Interviewer: How does a small helical binder grip a surface that combines greasy helical side chains, scattered charges and strand backbone available for hydrogen bonding? That is the problem posed by this DUF721 domain-containing protein from Gammaproteobacteria bacterium.

The target sequence is: MPSQTLKHCLELDSNNLESIIKRAKEMDNLKKMLRNVLDKEAAKHLISANIRRNGELVLLCNSSAWGSKIRFDQEKLLKTAQTKWKFLTSCRVKIIEKIATS

The starting 92-residue minibinder is: SEAEEERENRRLMEEVEEILEEFRRAKRAGRVEEELRSKSTLELLRRWRLAMRYLRKSNAGEISPPSSSVKTAVEAVREIKKELLRKEREAQ

In silico complex, binder last:
Amino acid sequence: MPSQTLKHCLELDSNNLESIIKRAKEMDNLKKMLRNVLDKEAAKHLISANIRRNGELVLLCNSSAWGSKIRFDQEKLLKTAQTKWKFLTSCRVKIIEKIATS
Amino acid sequence: SEAEEERENRRLMEEVEEILEEFRRAKRAGRVEEELRSKSTLELLRRWRLAMRYLRKSNAGEISPPSSSVKTAVEAVREIKKELLRKEREAQ
């Protein structure tokens, strides 16, 4: 028999796995919703959309130039997300650029 | 600090994505049980802890992996749990 402690720990950690998948799908849907509000070119550079517990909408972009365009639309994007997540209070755009390797 | 957290999250995502790619290969080959059985309890626990941290951080909004990766991580956690429990039964 597995030890009581090991089995208990594994079961406690795994009780909410389906809700974790559901949330990840909701974030994919949020990204799609926001991409529909952006023009097609800017939308290509929105890599992820995510909601933090503190009410912050976090948008990840792969281009500094297109990140600036998306920041220009920040208020519109936040208002769009607020139609479903009313508790959102702010939006932050983060840039992930590939740094040239040496 | 916020910068250190981002570096830790990046390392976590990189390490877990390697685990998930190995799992995907095992699934495609029909060899998931065999591959997990060949790993030690300690290695399975290491993978379990990493995958669970990844899932918790995804759920908390601290990282944003694609939902397909989240689904694969859940599948991997379930299979690792199954093998960990099987190894414990064999050790008794």
């Amino acid at each position: 028999m597995p030890s009581q402690t090991l089995k208990h720990c594994l079961e406690l950690d795994s009780n909410n796995l389906e809700s974790i998948i559901k949330r990840a799908k909701e974030m994919d849907n949020l990204k799609k919703m926001l991409r529909n509000v952006l023009d097609k070119e800017a939308a290509k550079h929105l890599i992820s959309a995510n909601i933090r517990r503190n009410g912050e909408l976090v948008l990840l972009c792969n281009s500094s130039a297109w990140g600036s365009k998306i920041r220009f639309d920040q208020e519109k994007l936040l208002k769009t997300a607020q139609t479903k997540w009313k508790f959102l209070t702010s939006c932050r755009v983060k840039i992930i650029e590939k740094i040239a390797t040496s | 600090s916020e910068a250190e957290e981002e570096r830790e999250n990046r390392r976590l995502m990189e390490e877990v994505e390697e685990i998930l790619e190995e799992f995907r290969r095992a699934k495609r080959a029909g060899r998931v049980e065999e591959e997990l059985r060949s790993k030690s309890t300690l290695e399975l626990l290491r993978r379990w802890r990493l995958a669970m941290r990844y899932l918790r951080k995804s759920n908390a909004g601290e990282i944003s992996p694609p939902s397909s990766s989240v689904k694969t991580a859940v599948e991997a956690v379930r299979e690792i749990k199954k093998e960990l429990l099987r190894k414990e039964r064999e050790a008794q």

Designer: At the start, binder helices 3 and 4 lie against the target's helical residues, and the loop between them reaches target N50 on a strand. All structures and binding effects here are computed estimates that only experiments could confirm.

Interviewer: Binder G61, in that loop, makes a backbone hydrogen bond to target N50. Would ordering G61Y give me a better binder?

Designer: No, a far worse one is predicted. The candidate finds no reliable binding position. The loop may need glycine's flexibility or lack room for a ring.

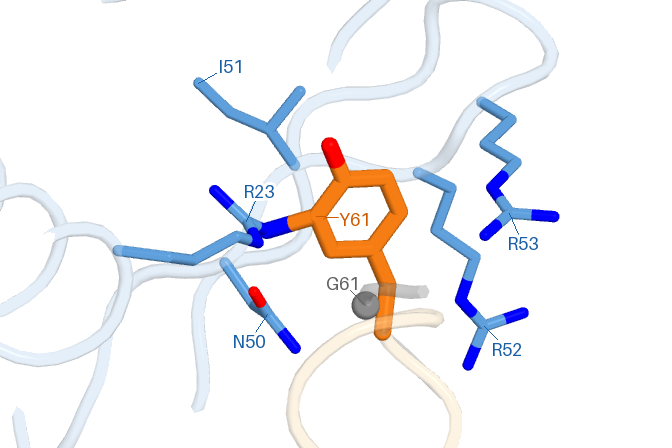
G61Y near target R23, N50, I51, R52 and R53, with the old side chain gray, the new one orange and target residues blue. These views use one predicted model apiece and draw its polar contacts as dashes; the discussion ignores those that don't recur across predictions.

Interviewer: Binder K71, on helix 4, only grazes target I21. How does K71S alter the interaction?

Designer: The predicted interaction is about the same. Serine also just brushes I21, so the lysine probably contributes little.

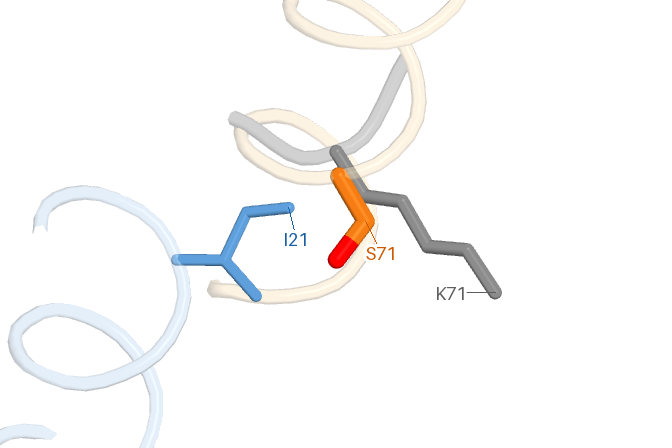
K71S beside target I21.

Interviewer: Binder N59, on helix 3, rests against target I20 and makes a backbone hydrogen bond to target R23. Is N59T worth pursuing?

Designer: No, it is predicted to bind far worse, with no dependable placement on the target. Asparagine's particular shape may matter as the helix gives way to the loop.

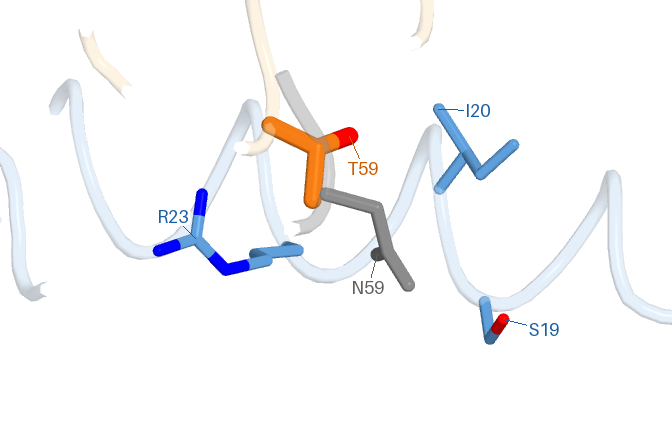
N59T with target S19, I20 and R23.

Interviewer: Binder E88, in the loop after helix 4, touches target L6. Tell me what E88Q does to affinity.

Designer: It leaves predicted affinity essentially unchanged. Glutamine keeps L6, touches target S3 and hydrogen bonds to its backbone, while binder Q92 also bonds to S3. These peripheral additions seem worth little.

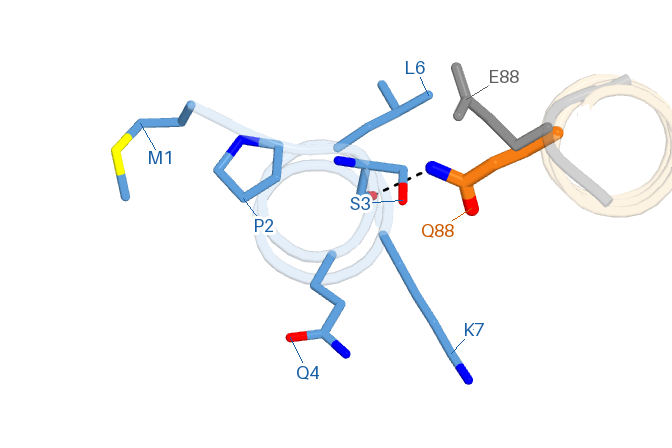
E88Q with target M1, P2, S3, Q4, L6 and K7.

Interviewer: Would E88P, replacing the same glutamate against target L6, give me a better binder?

Designer: Yes, the prediction is better, and this candidate becomes the current lead. Proline has no lasting contact with the target, so contacts don't explain the gain. It may restrain the binder's tail in a helpful way.

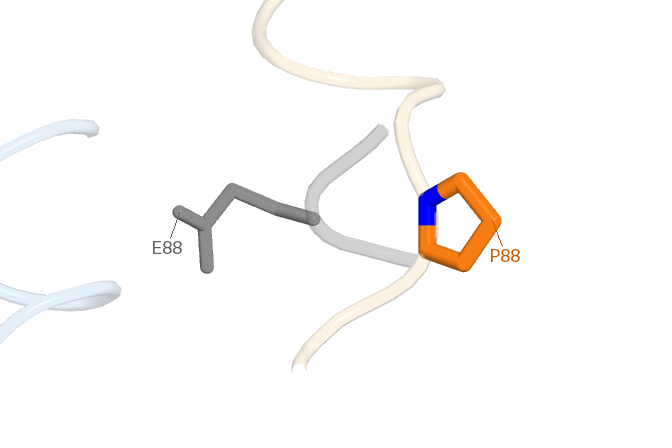
E88P, with the old binder overlaid on the new pose and no target residue near enough to draw.

Interviewer: Back to binder N59, with its hold on target I20 and R23. What does N59K do to the interaction?

Designer: The predicted interaction is greatly diminished. Lysine keeps those contacts, lies along R23 and adds a hydrogen bond to target S19. But binder S58 switches its backbone bond from target R23 to N50, and binder G61 loses its bond to N50. A longer side chain may fit this junction poorly despite touching more.

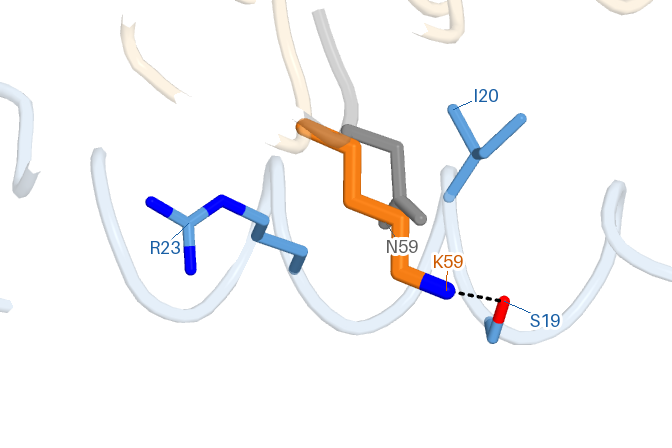
N59K with target S19, I20 and R23.

Interviewer: Binder P88 in the current lead makes no persistent target contact. Is P88D worth pursuing?

Designer: No, it is expected to bind worse. Aspartate reaches target L6, and binder R10 picks up target I99, yet these don't compensate. That fits the idea that proline helps through backbone shape.

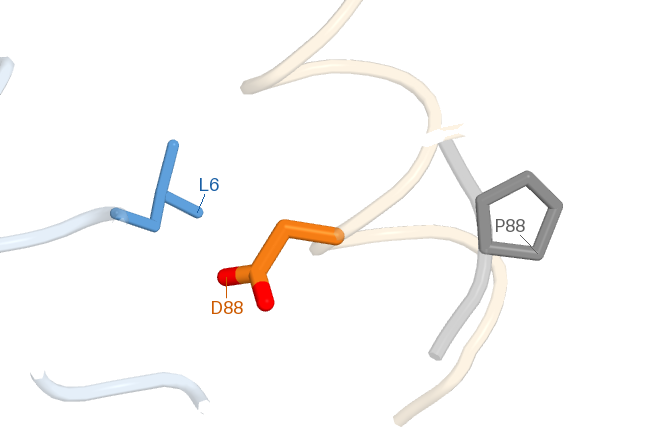
P88D near target L6, with the old binder overlaid on the new pose.

Interviewer: What does N59Y do to affinity, putting a ring where the binder's asparagine meets target I20 and R23?

Designer: It lowers predicted affinity sharply. Tyrosine covers target S19, I20 and R23 and keeps the backbone bond, but binder S58 and G61 change as they do with lysine. Branched, long and aromatic replacements all fare badly, suggesting a specific need for asparagine's geometry.

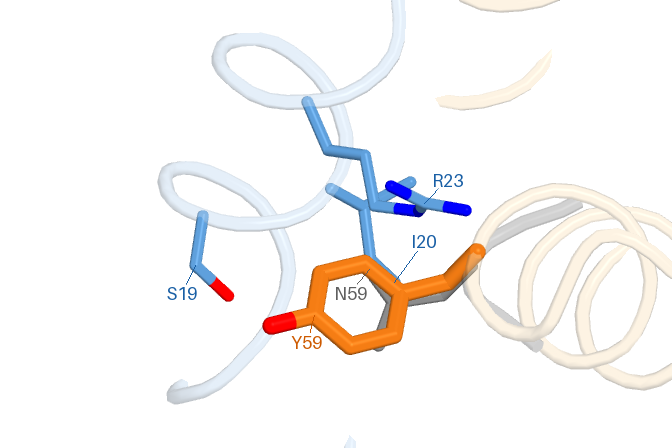
N59Y with target S19, I20 and R23.

Interviewer: Binder K71 still only skims target I21. Would ordering K71Y improve on the current lead?

Designer: No, the predicted binder is equivalent. Tyrosine settles against target A24 and K25, while binder S67 loses A24 and the loop rearranges its backbone bonds to the target strand. The gains and losses may cancel.

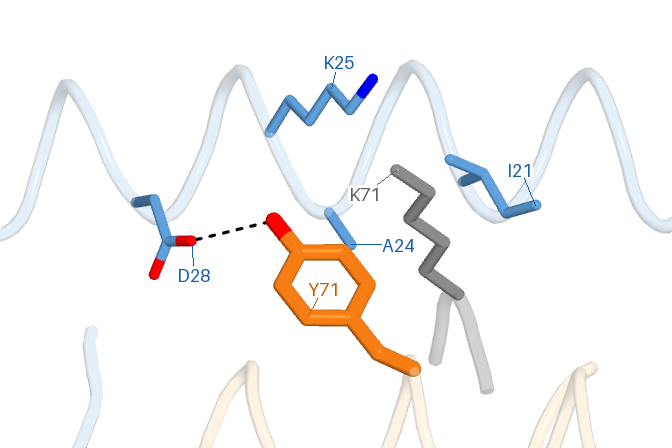
K71Y with target I21, A24, K25 and D28.

Interviewer: Binder R56, on helix 3, forms a salt bridge with target D13. State how R56F alters the interaction.

Designer: It is predicted to be roughly unaltered. Phenylalanine trades the salt bridge for nonpolar contact with target I20, plausibly an even exchange. Binder G61 also loses its bond to target N50, so that bond alone seems dispensable.

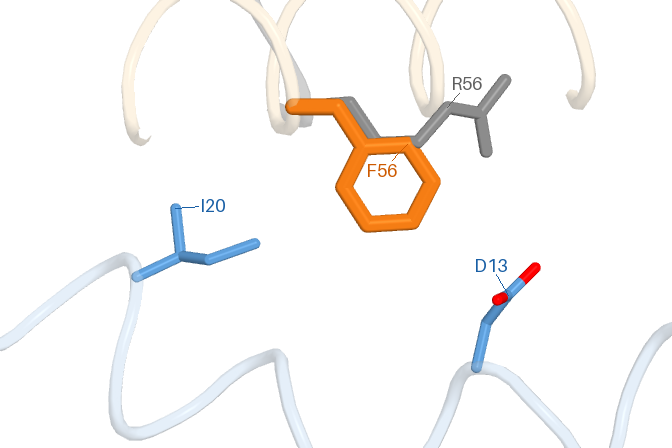
R56F with target D13 and I20.

Interviewer: Binder R78, on helix 4, pairs with target E18 in a salt bridge. Is R78Q worth pursuing?

Designer: No, its modelled binding is far worse. Glutamine only grazes target L17 and I21. The binder moves, gaining backbone bonds to the target strand but losing the salt bridges from its E2 and E6 to target R92 and K94. Arginine's charge probably helps anchor this arrangement.

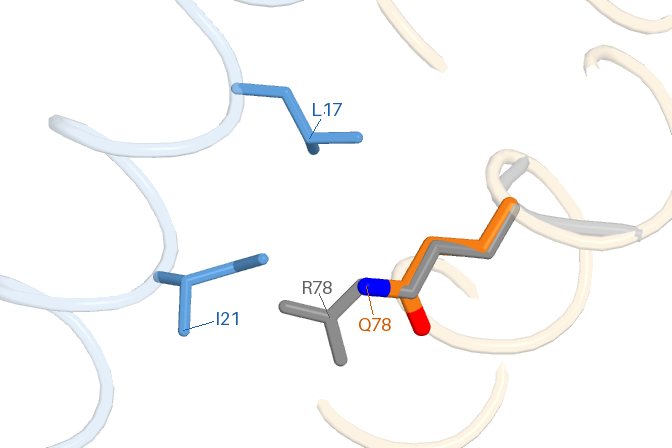
R78Q near target L17 and I21, with the old binder overlaid on the new pose.

Interviewer: And what does R78N do to affinity, replacing that same partner of target E18?

Designer: It lowers predicted affinity, though less drastically. Asparagine scarcely reaches target L17, and the salt bridge is gone again. Both neutral amides suggest that a long, positive side chain suits this spot.

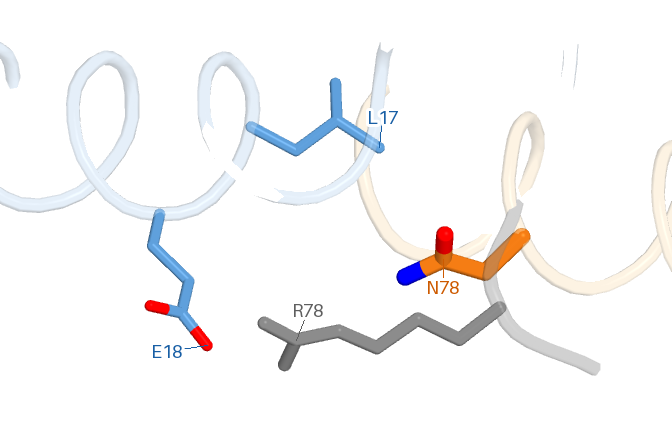
R78N with target L17 and E18.

Interviewer: Binder V70, on helix 4, nestles among target I20, I21 and A24. Would V70I give me a better binder?

Designer: No, a worse one is predicted. Isoleucine retains only A24, and binder G61 and S64 lose contacts with target N50. The extra carbon probably overfills a snug space.

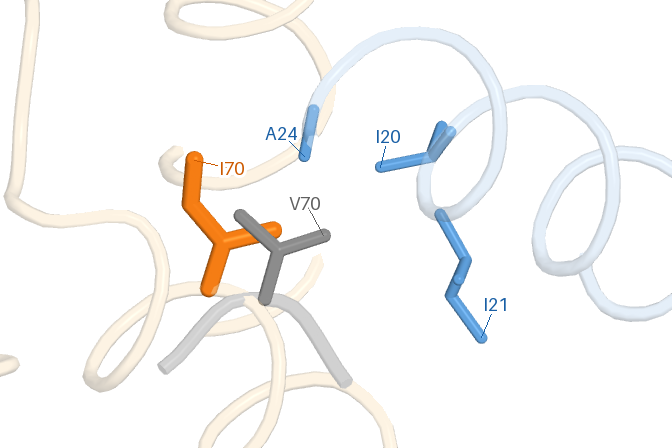
V70I with target I20, I21 and A24.

Interviewer: Binder S64, in the central loop, touches and hydrogen bonds to target N50. How does S64T alter the interaction?

Designer: The predicted interaction is greatly enhanced, making this the current lead, with P88 retained. Threonine lies against target N50 and V58, without serine's hydrogen bond. The binder repositions, and its S58 and I63 gain backbone bonds to N50. It gives up the salt bridges from E2 to target R92 and E6 to target K94, and the contact of M52 with target L17. The added methyl probably seats the loop better on the strands.

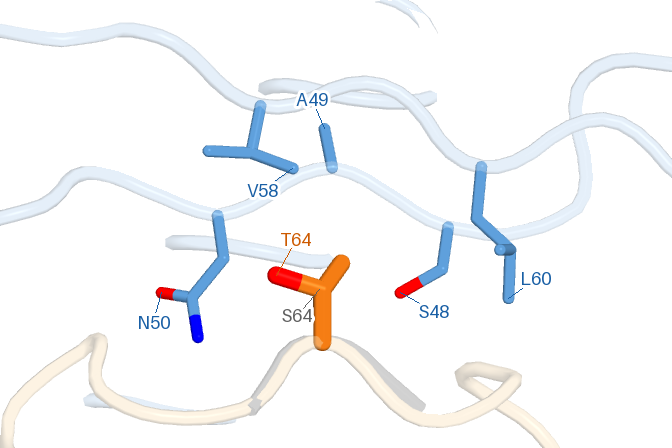
S64T with target S48, A49, N50, V58 and L60, with the old binder overlaid on the new pose.

Interviewer: Binder E6, on helix 1, now forms a salt bridge with target R92. Is E6D worth pursuing?

Designer: Not for binding, which is predicted to stay about level. The shorter aspartate keeps no consistent target contact, so this bridge appears to add little.

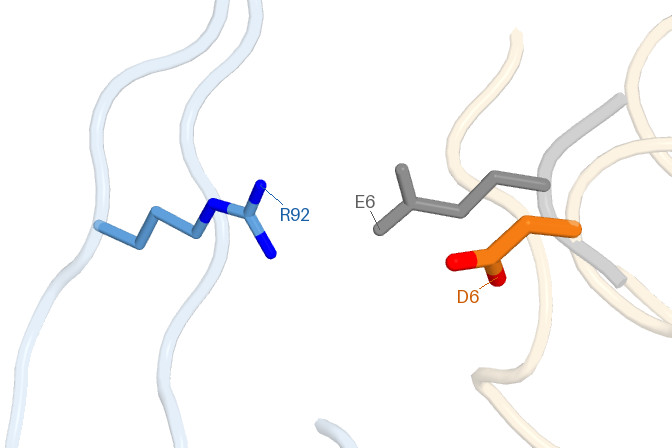
E6D near target R92.

Interviewer: Binder W48, on helix 3, leans on target L10 and D13. Tell me what W48Y does to affinity.

Designer: Computed affinity stays much the same. Tyrosine keeps both contacts and adds a hydrogen bond to D13. Either ring seems able to cover this patch.

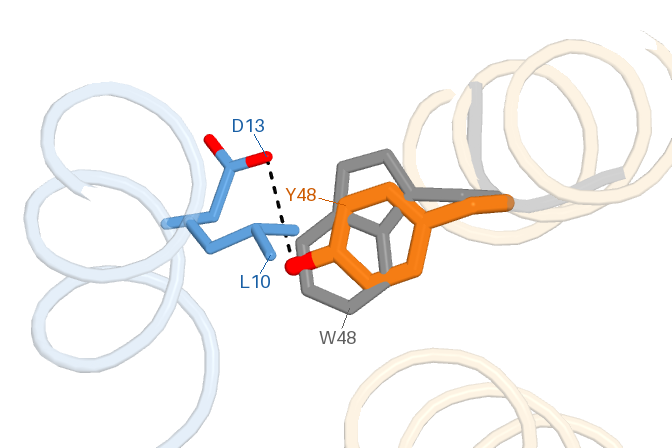
W48Y with target L10 and D13.

Interviewer: Binder P65, in the central loop, makes a backbone hydrogen bond to target S48. Would ordering P65V give me a better binder?

Designer: No, it is expected to be worse. Valine keeps that bond, so the contacts offer no explanation. Proline may hold the loop in its binding shape.

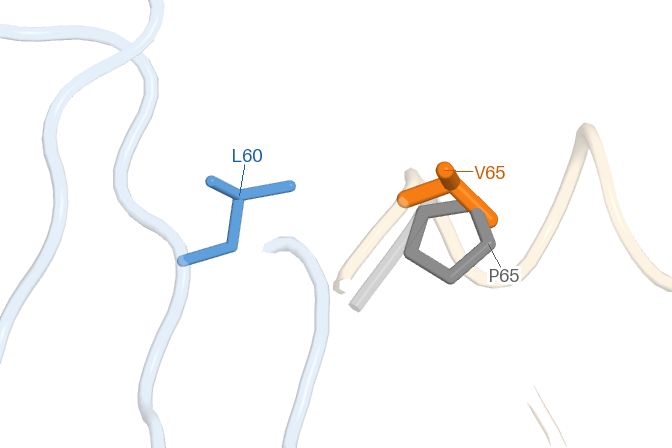
P65V near target L60.

Interviewer: Binder S67, on helix 4, hydrogen bonds to target K31, and both its side chain and backbone bond to the backbone of target I47. How does S67E alter the interaction?

Designer: The predicted interaction is diminished. Glutamate forms a salt bridge with K31 and keeps the bond between backbones, but loses the side-chain bond to I47 and sits against negatively charged target D28. Binder P66 also loses target I96. Repulsion and added bulk likely outweigh the bridge.

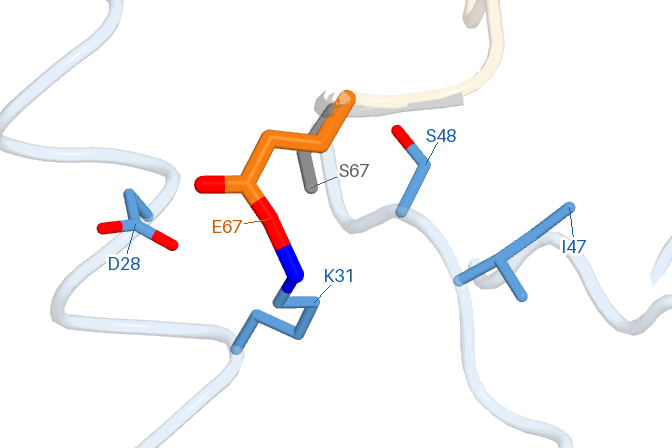
S67E with target D28, K31, I47 and S48.

Interviewer: Binder P66, in the loop, fits against target I47, L60 and I96. Is P66W worth pursuing?

Designer: No, it is predicted to bind far worse. Tryptophan keeps only I47, and binder S67 loses its backbone-to-backbone bond with that residue. The large ring probably cannot fit where compact proline does.

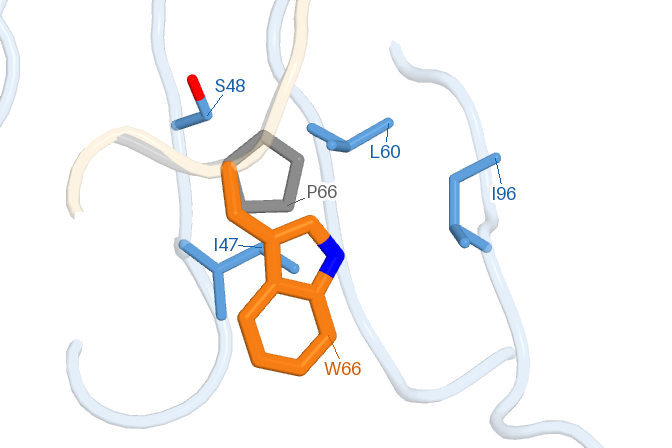
P66W with target I47, S48, L60 and I96.

Interviewer: Which design is best overall?

Designer: The one carrying E88P and S64T. It is predicted to bind far better than the starting design, with a confidently modelled interface.

Its sequence is: SEAEEERENRRLMEEVEEILEEFRRAKRAGRVEEELRSKSTLELLRRWRLAMRYLRKSNAGEITPPSSSVKTAVEAVREIKKELLRKPREAQ

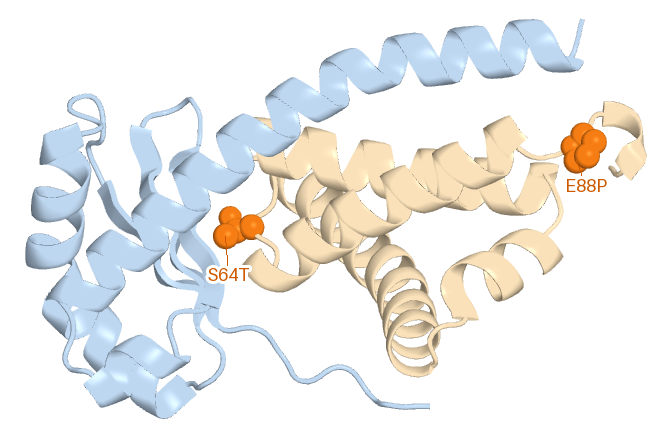
The whole final complex, with the target pale blue, the binder pale orange and side chains that differ from the start as orange spheres.

Interviewer: So what does this target want from a binder?

Designer: The predictions favor a compact, firmly shaped loop that makes backbone bonds to target S48 and N50. In the binder, that means glycine at 61, threonine at 64 against target V58, and prolines at 65 and 66, the latter meeting target I47, L60 and I96. Small, polar S67 follows, bonding to target I47 and K31.

Along the target's helical face, they favor binder N59 against target I20 and R23, and an aromatic ring at binder 48 over target L10. They also prefer binder V70 and R78 to the alternatives tried, although both comparisons precede the repositioning and neither is among the final design's main contacts. Proline is favored at binder 88, apparently for shape, while binder positions 6, 56 and 71 tolerate the changes tried.

The predictions argue against large rings at binder 61 and 66, extra bulk at 70, replacing N59, and negative charge beside target D28. An added contact is no guarantee of better predicted binding, and the largest gain here comes from a single methyl group.